# Tuning a minibinder against a bacterial N-acetyltransferase domain

The target is a bacterial N-acetyltransferase domain-containing protein.

Target sequence: MQKFLESARLILRPWQETDRLPFYQLNADPAVMRYFPKCLTRTESDLLIDKCQAFIEQQGWGFWAVELKSEQRLIGMTGLHSQPDQFSFSPCTEIGWRLNKDYWGQGYATEAAQLALSFAFQTLNLKEVVAFTASINHPSQAVMKRLGMQYQQEFLHPALTADSILQKHVLYTIHQHDFSSDVCIA

Starting binder: MTESEIYRKLALEEFRRKNYYEAYIYFQKFFRAYRKEKGGNETDLSFFKPKSEDEFFAFDLIYGELS

All structures and binding effects here are computed rather than measured, and may be mistaken.

## Round 1: p.Asp44Trp

The binder's loop residue Asp44 only grazes target Pro158. For predicted binding, p.Asp44Trp is inconsequential, and the starting design stays. The tryptophan rests against target Gln86, but that contact apparently adds little.

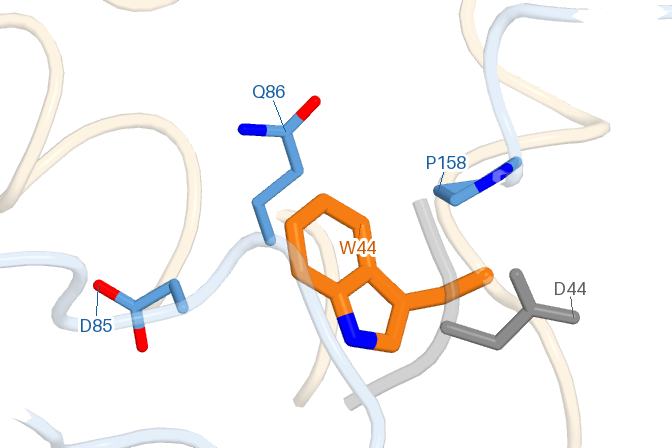
Close-up of p.Asp44Trp, with the old side chain gray, the new one orange, and target Asp85, Gln86 and Pro158 blue. Only one of the repeated predictions is pictured each time, with dashes for its possible hydrogen bonds; the text counts only contacts that most of the models share.

## Round 2: p.Gln28Phe + p.Phe57Asn

Binder Gln28, in helix 2, lies against target Pro84, while binder Phe57, in helix 3, meets target Glu44 and Leu47. The pair leaves the modelled hold about as it was and is not kept.

The binder shifts, its Phe28 reaching target Pro84 and Gln86 and its Asn57 retaining only target Leu47. Gains and losses may cancel.

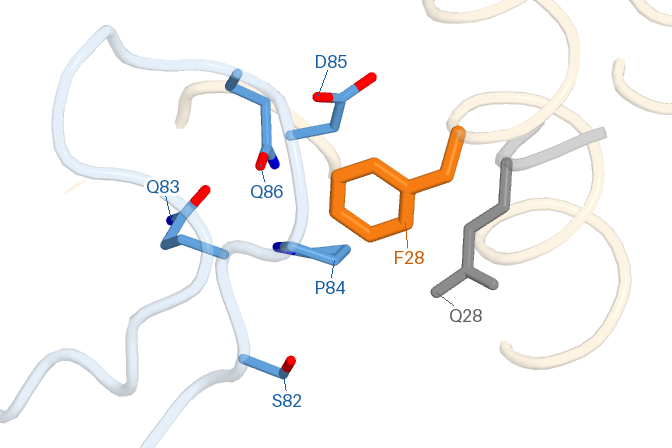
The p.Gln28Phe site beside target Ser82 through Gln86.

## Round 3: p.Tyr21Thr + p.Thr43Leu

Consider replacing binder Tyr21, which contacts target Phe55 and Gln58 from helix 2, and binder Thr43, a loop residue skimming target Asp85 through Ser88. Predicted affinity is lowered, so the starting design stays.

The variant cannot be placed reliably on the target. Losing the aromatic contact is a plausible cause, but neither mutation is tested alone.

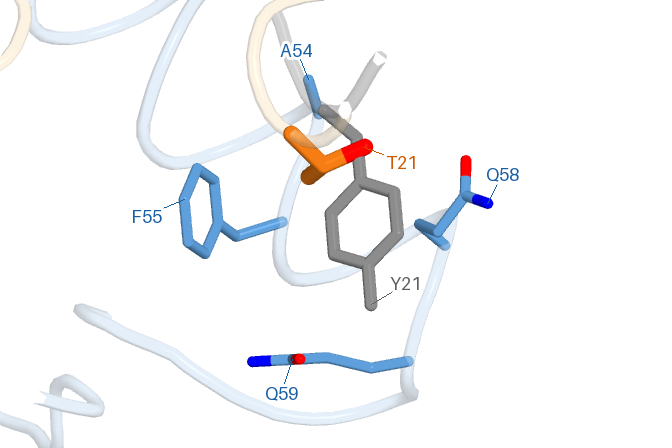
The p.Tyr21Thr site with target Ala54, Phe55, Gln58 and Gln59.

## Round 4: p.Tyr63Thr

Binder Tyr63, in helix 3, touches target Pro84 and hydrogen-bonds to target Asp85. With threonine here, binding rises sharply, per the model, and this becomes the best design so far.

Binder Thr63 makes a backbone hydrogen bond to target Gln86. Binder Tyr24 gains packing against target His81 and Pro84 and a hydrogen bond to target Gln83. Removing the bulky ring may let helix 2 settle against this stretch.

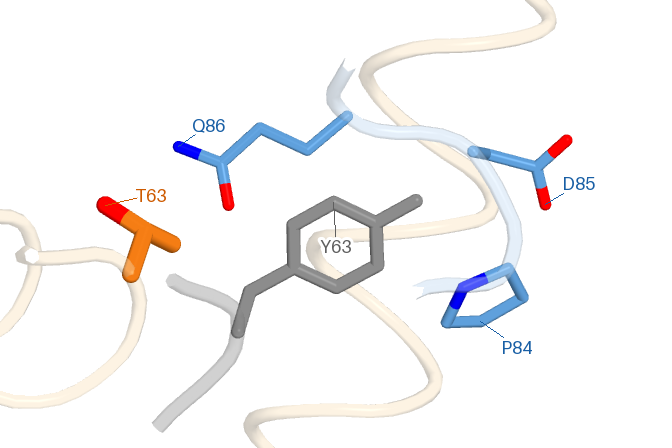
The p.Tyr63Thr site with target Pro84, Asp85 and Gln86.

## Round 5: p.Tyr24Arg + p.Gln28Ile

In helix 2, binder Tyr24 nestles against target Phe55, His81 and Pro84, hydrogen-bonding to target Gln83 and the Ser82 backbone. Binder Gln28 touches target Pro84 and bonds to the backbone of target Asp85 and Gln86. For predicted binding, the pair is very harmful and is dropped.

The pose changes. Binder Arg24 keeps target Phe55, His81 and Ser82 but loses Gln83 and Pro84, while binder Ile28 retains only packing. Either loss could contribute.

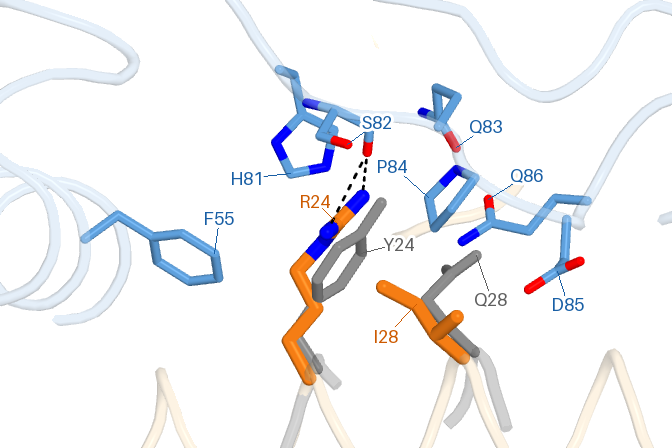
The p.Tyr24Arg + p.Gln28Ile sites with target Phe55 and His81 through Gln86.

## Round 6: p.Tyr24Ser

This round changes only binder Tyr24, which bridges target Phe55 and the stretch from His81 to Pro84. The mutation leaves the predicted hold much looser than in the best design so far, and tyrosine stays.

Serine touches only target Phe55, the binder moves, and its Gln28 loses its hydrogen bonds. Serine has a hydroxyl too, but probably lacks the reach and flat surface needed to span this site.

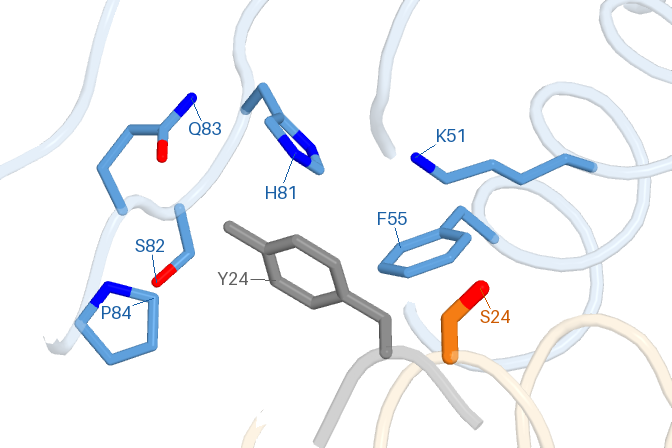
The p.Tyr24Ser site with target Lys51, Phe55 and His81 through Pro84.

## Round 7: p.Gln28Arg

Consider arginine in place of binder Gln28, whose amide bonds to the backbone of target Asp85 and Gln86. Computed affinity is greatly lowered, so glutamine stays.

Arginine still touches target Pro84 but makes neither bond, and binder Tyr24 loses target Gln83 and Pro84. Although arginine can donate hydrogen bonds, its longer, charged side chain seems to fit this loop poorly.

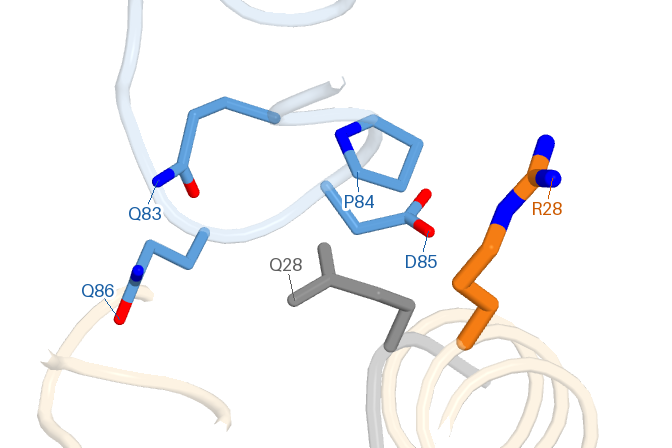
The p.Gln28Arg site with target Gln83 through Gln86.

## Round 8: p.Gln28Ala + p.Glu65Pro

Binder Gln28 grips the target's Pro84 loop, while binder Glu65, in the tail, contacts target Phe132 and hydrogen-bonds to target His169. With both replaced, binding drops, per the model, and the pair is set aside.

Alanine keeps only target Pro84, and proline merely brushes target Phe36 and Phe63. The pose shifts and helix 3 loses contacts. Lost hydrogen bonds or proline's restricted backbone could be responsible.

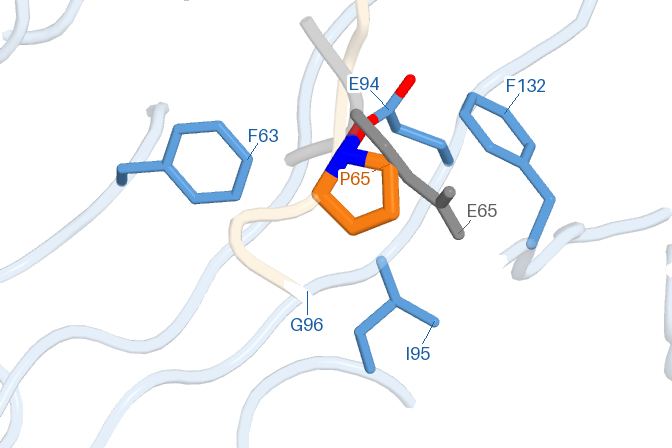
The p.Glu65Pro site, with the old binder laid onto the new pose, near target Phe63, Glu94 and Phe132.

## Round 9: p.Gln28Ile

Binder Gln28, with its bonds to target Asp85 and Gln86, now receives isoleucine alone. For predicted binding this is harmful, and it is not kept.

Isoleucine preserves contact with target Pro84, but its side chain cannot hydrogen-bond, again suggesting that the amide matters. The larger fall in round 5 implies that p.Tyr24Arg adds harm of its own.

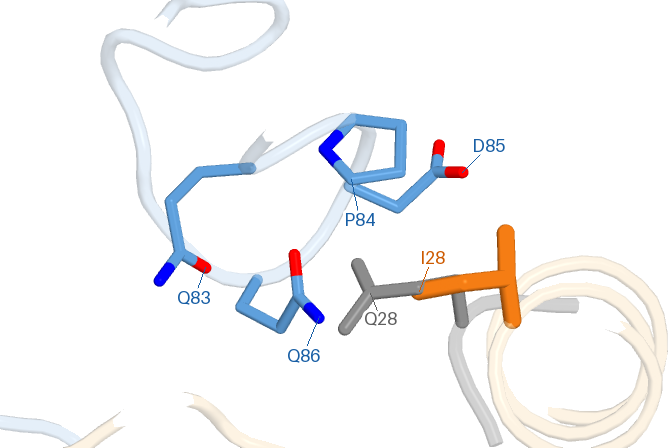
The p.Gln28Ile site with target Gln83 through Gln86.

## Round 10: p.Ile62Tyr + p.Glu65Leu

Binder Ile62, in helix 3, makes a backbone hydrogen bond to target Lys51, and binder Glu65 sits against target Phe132 and His169. The pair leaves the predicted hold tighter, and both mutations are carried forward.

The tyrosine lies against target Lys51, while the leucine moves to target Pro37, His157, Ala159 and Leu160. That largely nonpolar patch plausibly suits leucine, and a ring can cover lysine's hydrocarbon stem. The two contributions cannot be separated here.

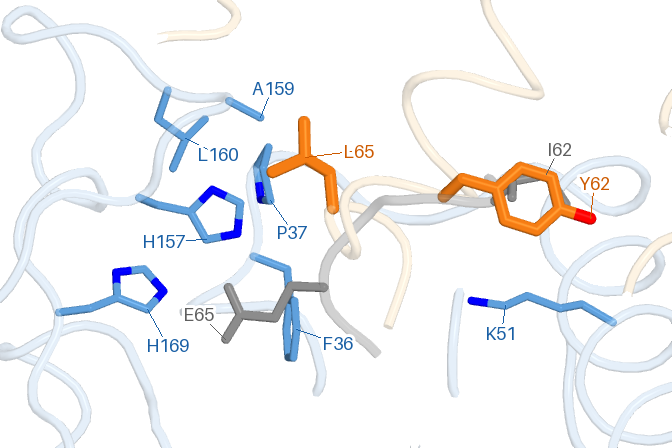
The p.Ile62Tyr + p.Glu65Leu sites with target Pro37, Lys51, His157, Ala159, Leu160 and His169.

## Round 11: p.Thr2Ser + p.Ser67Tyr

Consider changing both ends of the binder. Its Thr2 has no lasting target contact, while its Ser67 touches target Leu48 and bonds through its backbone to target Arg98. Predicted affinity is lowered, and neither mutation stays.

Binder Ser2 remains unengaged. The tyrosine reaches target Leu48, Phe63 and His81 but loses the Arg98 bond, and binder Tyr24 and Leu61 lose some packing. The ring may disturb more than it adds.

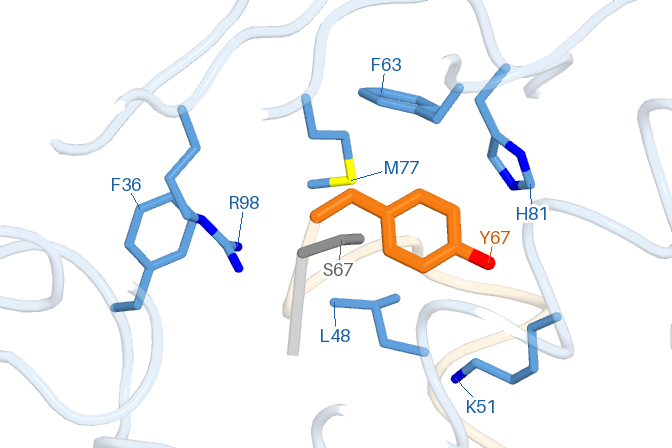
The p.Ser67Tyr site with target Leu48, Phe63, His81 and Arg98.

## Round 12: p.Tyr24His

Binder Tyr24 still contacts target Phe55, His81 and Pro84 and bonds to the target's Ser82 backbone. With histidine, binding drops steeply, per the model, so tyrosine stays.

Histidine retains only target Phe55. An aromatic ring alone appears insufficient, and the site probably needs tyrosine's length and terminal hydroxyl.

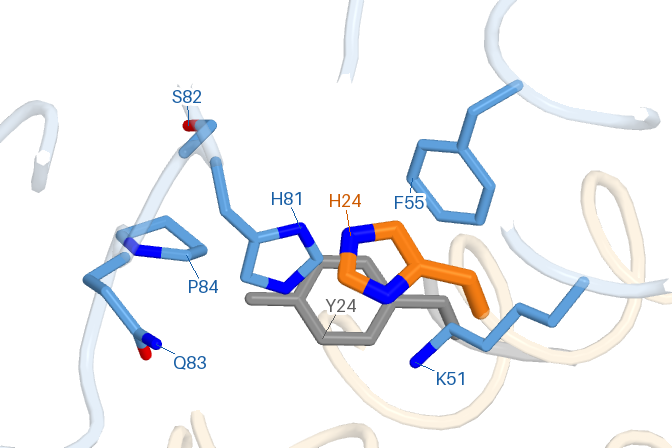
The p.Tyr24His site with target Lys51, Phe55 and His81 through Pro84.

## Round 13: p.Phe56Arg

Binder Phe56, in helix 3, has no persistent contact with the target. For predicted binding, p.Phe56Arg is beneficial and joins the best design so far.

Arginine has no persistent partner either. Binder Tyr20 gains target Ala54 and the tail exchanges some contacts, but these changes do not clearly explain the gain.

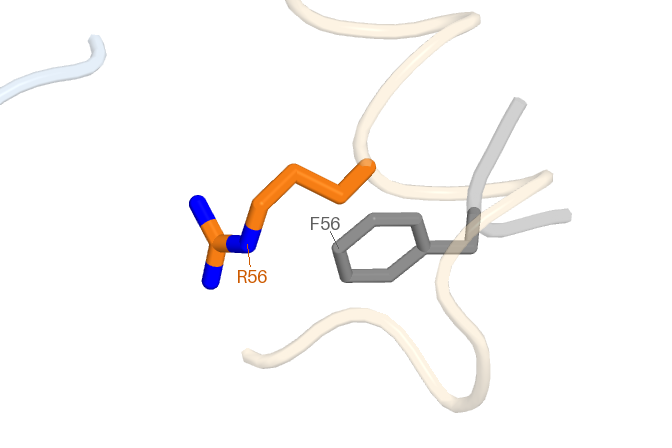
The p.Phe56Arg site, with no target residue close enough to draw.

## Round 14: p.Tyr62His

Binder Tyr62 rests against target Lys51. Histidine leaves the modelled hold looser than in the best design so far and is dropped.

The contact with target Lys51 survives, while binder Leu66 loses target Phe36. The smaller ring may cover the lysine less well, though the contacts offer little evidence.

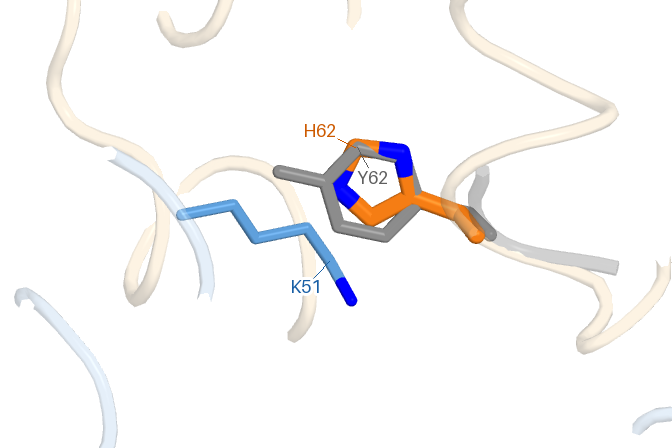
The p.Tyr62His site with target Lys51.

## Round 15: p.Asp44Tyr + p.Phe57Leu

Consider replacing binder Asp44, which grazes target Pro158, and binder Phe57, which meets target Glu44 and Leu47. Predicted affinity is raised, and both mutations are kept.

The tyrosine leans on target Pro158 and hydrogen-bonds to the target's Gln86 backbone, while leucine keeps phenylalanine's partners. Binder Arg56 now forms a salt bridge with target Glu44, though it also nears the like-charged target Lys38. Bridging two target loops may help, something tryptophan does not do in round 1, but neither mutation can be credited alone.

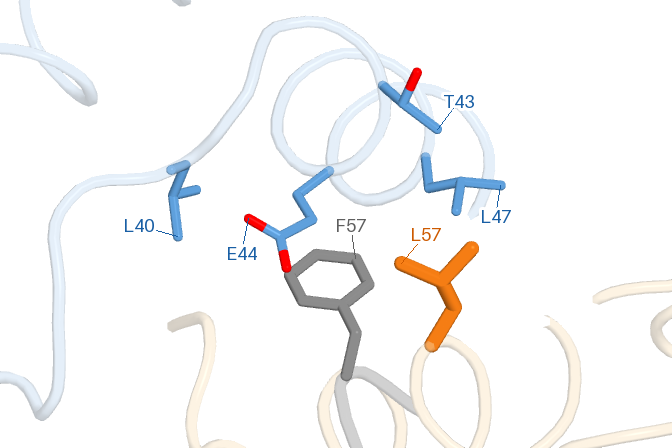
The p.Phe57Leu site with target Leu40, Thr43, Glu44 and Leu47.

## Round 16: p.Glu42Pro

The binder's loop residue Glu42 touches target Leu156 and hydrogen-bonds to its backbone. With proline, binding drops, per the model, and glutamate stays.

Proline only brushes target Pro158, and binder Arg35 and Tyr44 lose their bonds to the target backbone. Despite new polar contacts from helix 2, proline probably bends the loop into a less favorable shape.

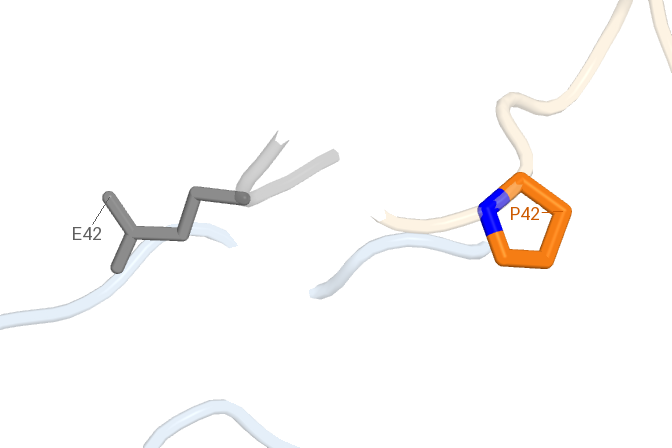
The p.Glu42Pro site, with the old binder laid onto the new pose and no target residue close enough to draw.

## What this target wants from a binder

The best design overall comes from round 15 and carries p.Asp44Tyr + p.Phe56Arg + p.Phe57Leu + p.Ile62Tyr + p.Tyr63Thr + p.Glu65Leu. It is predicted to bind far better than the start, with a confidently modelled interface.

Final binder: MTESEIYRKLALEEFRRKNYYEAYIYFQKFFRAYRKEKGGNETYLSFFKPKSEDERLAFDLYTGLLS

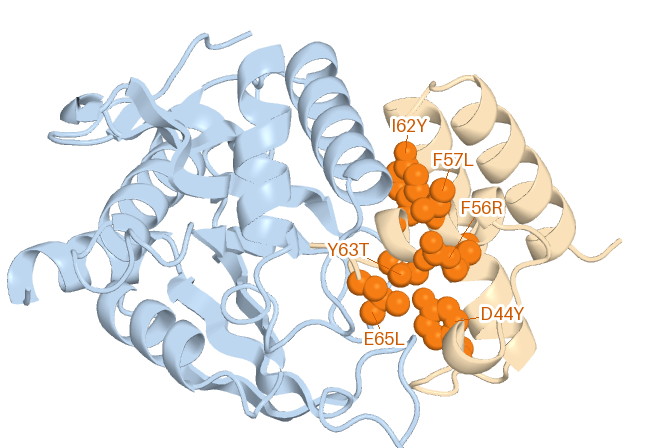
The whole final complex, with the target pale blue, the binder pale orange and side chains that differ from the start as orange spheres.

The predictions favor an interface anchored on binder helix 2. Tyrosine at 24 spans target Phe55 and the stretch from His81 to Pro84, and glutamine at 28 bonds to the adjoining target backbone. Binder Tyr20 and Tyr21 extend the packing along the target helix that carries Phe55.

In helix 3, they favor threonine over tyrosine at 63, tyrosine over histidine at 62, and arginine over phenylalanine at 56. Paired mutations also support leucine at 57 against target Leu47, leucine at 65 on the patch around target Leu160, and tyrosine at 44 between target Gln86 and Pro158.

They disfavor serine, histidine or arginine at binder position 24, replacing binder Gln28 where it makes its hydrogen bonds, and proline at binder position 42. Threonine at 21, proline at 65 and tyrosine at 67 also look unfavorable in the binder, though each appears only alongside another mutation.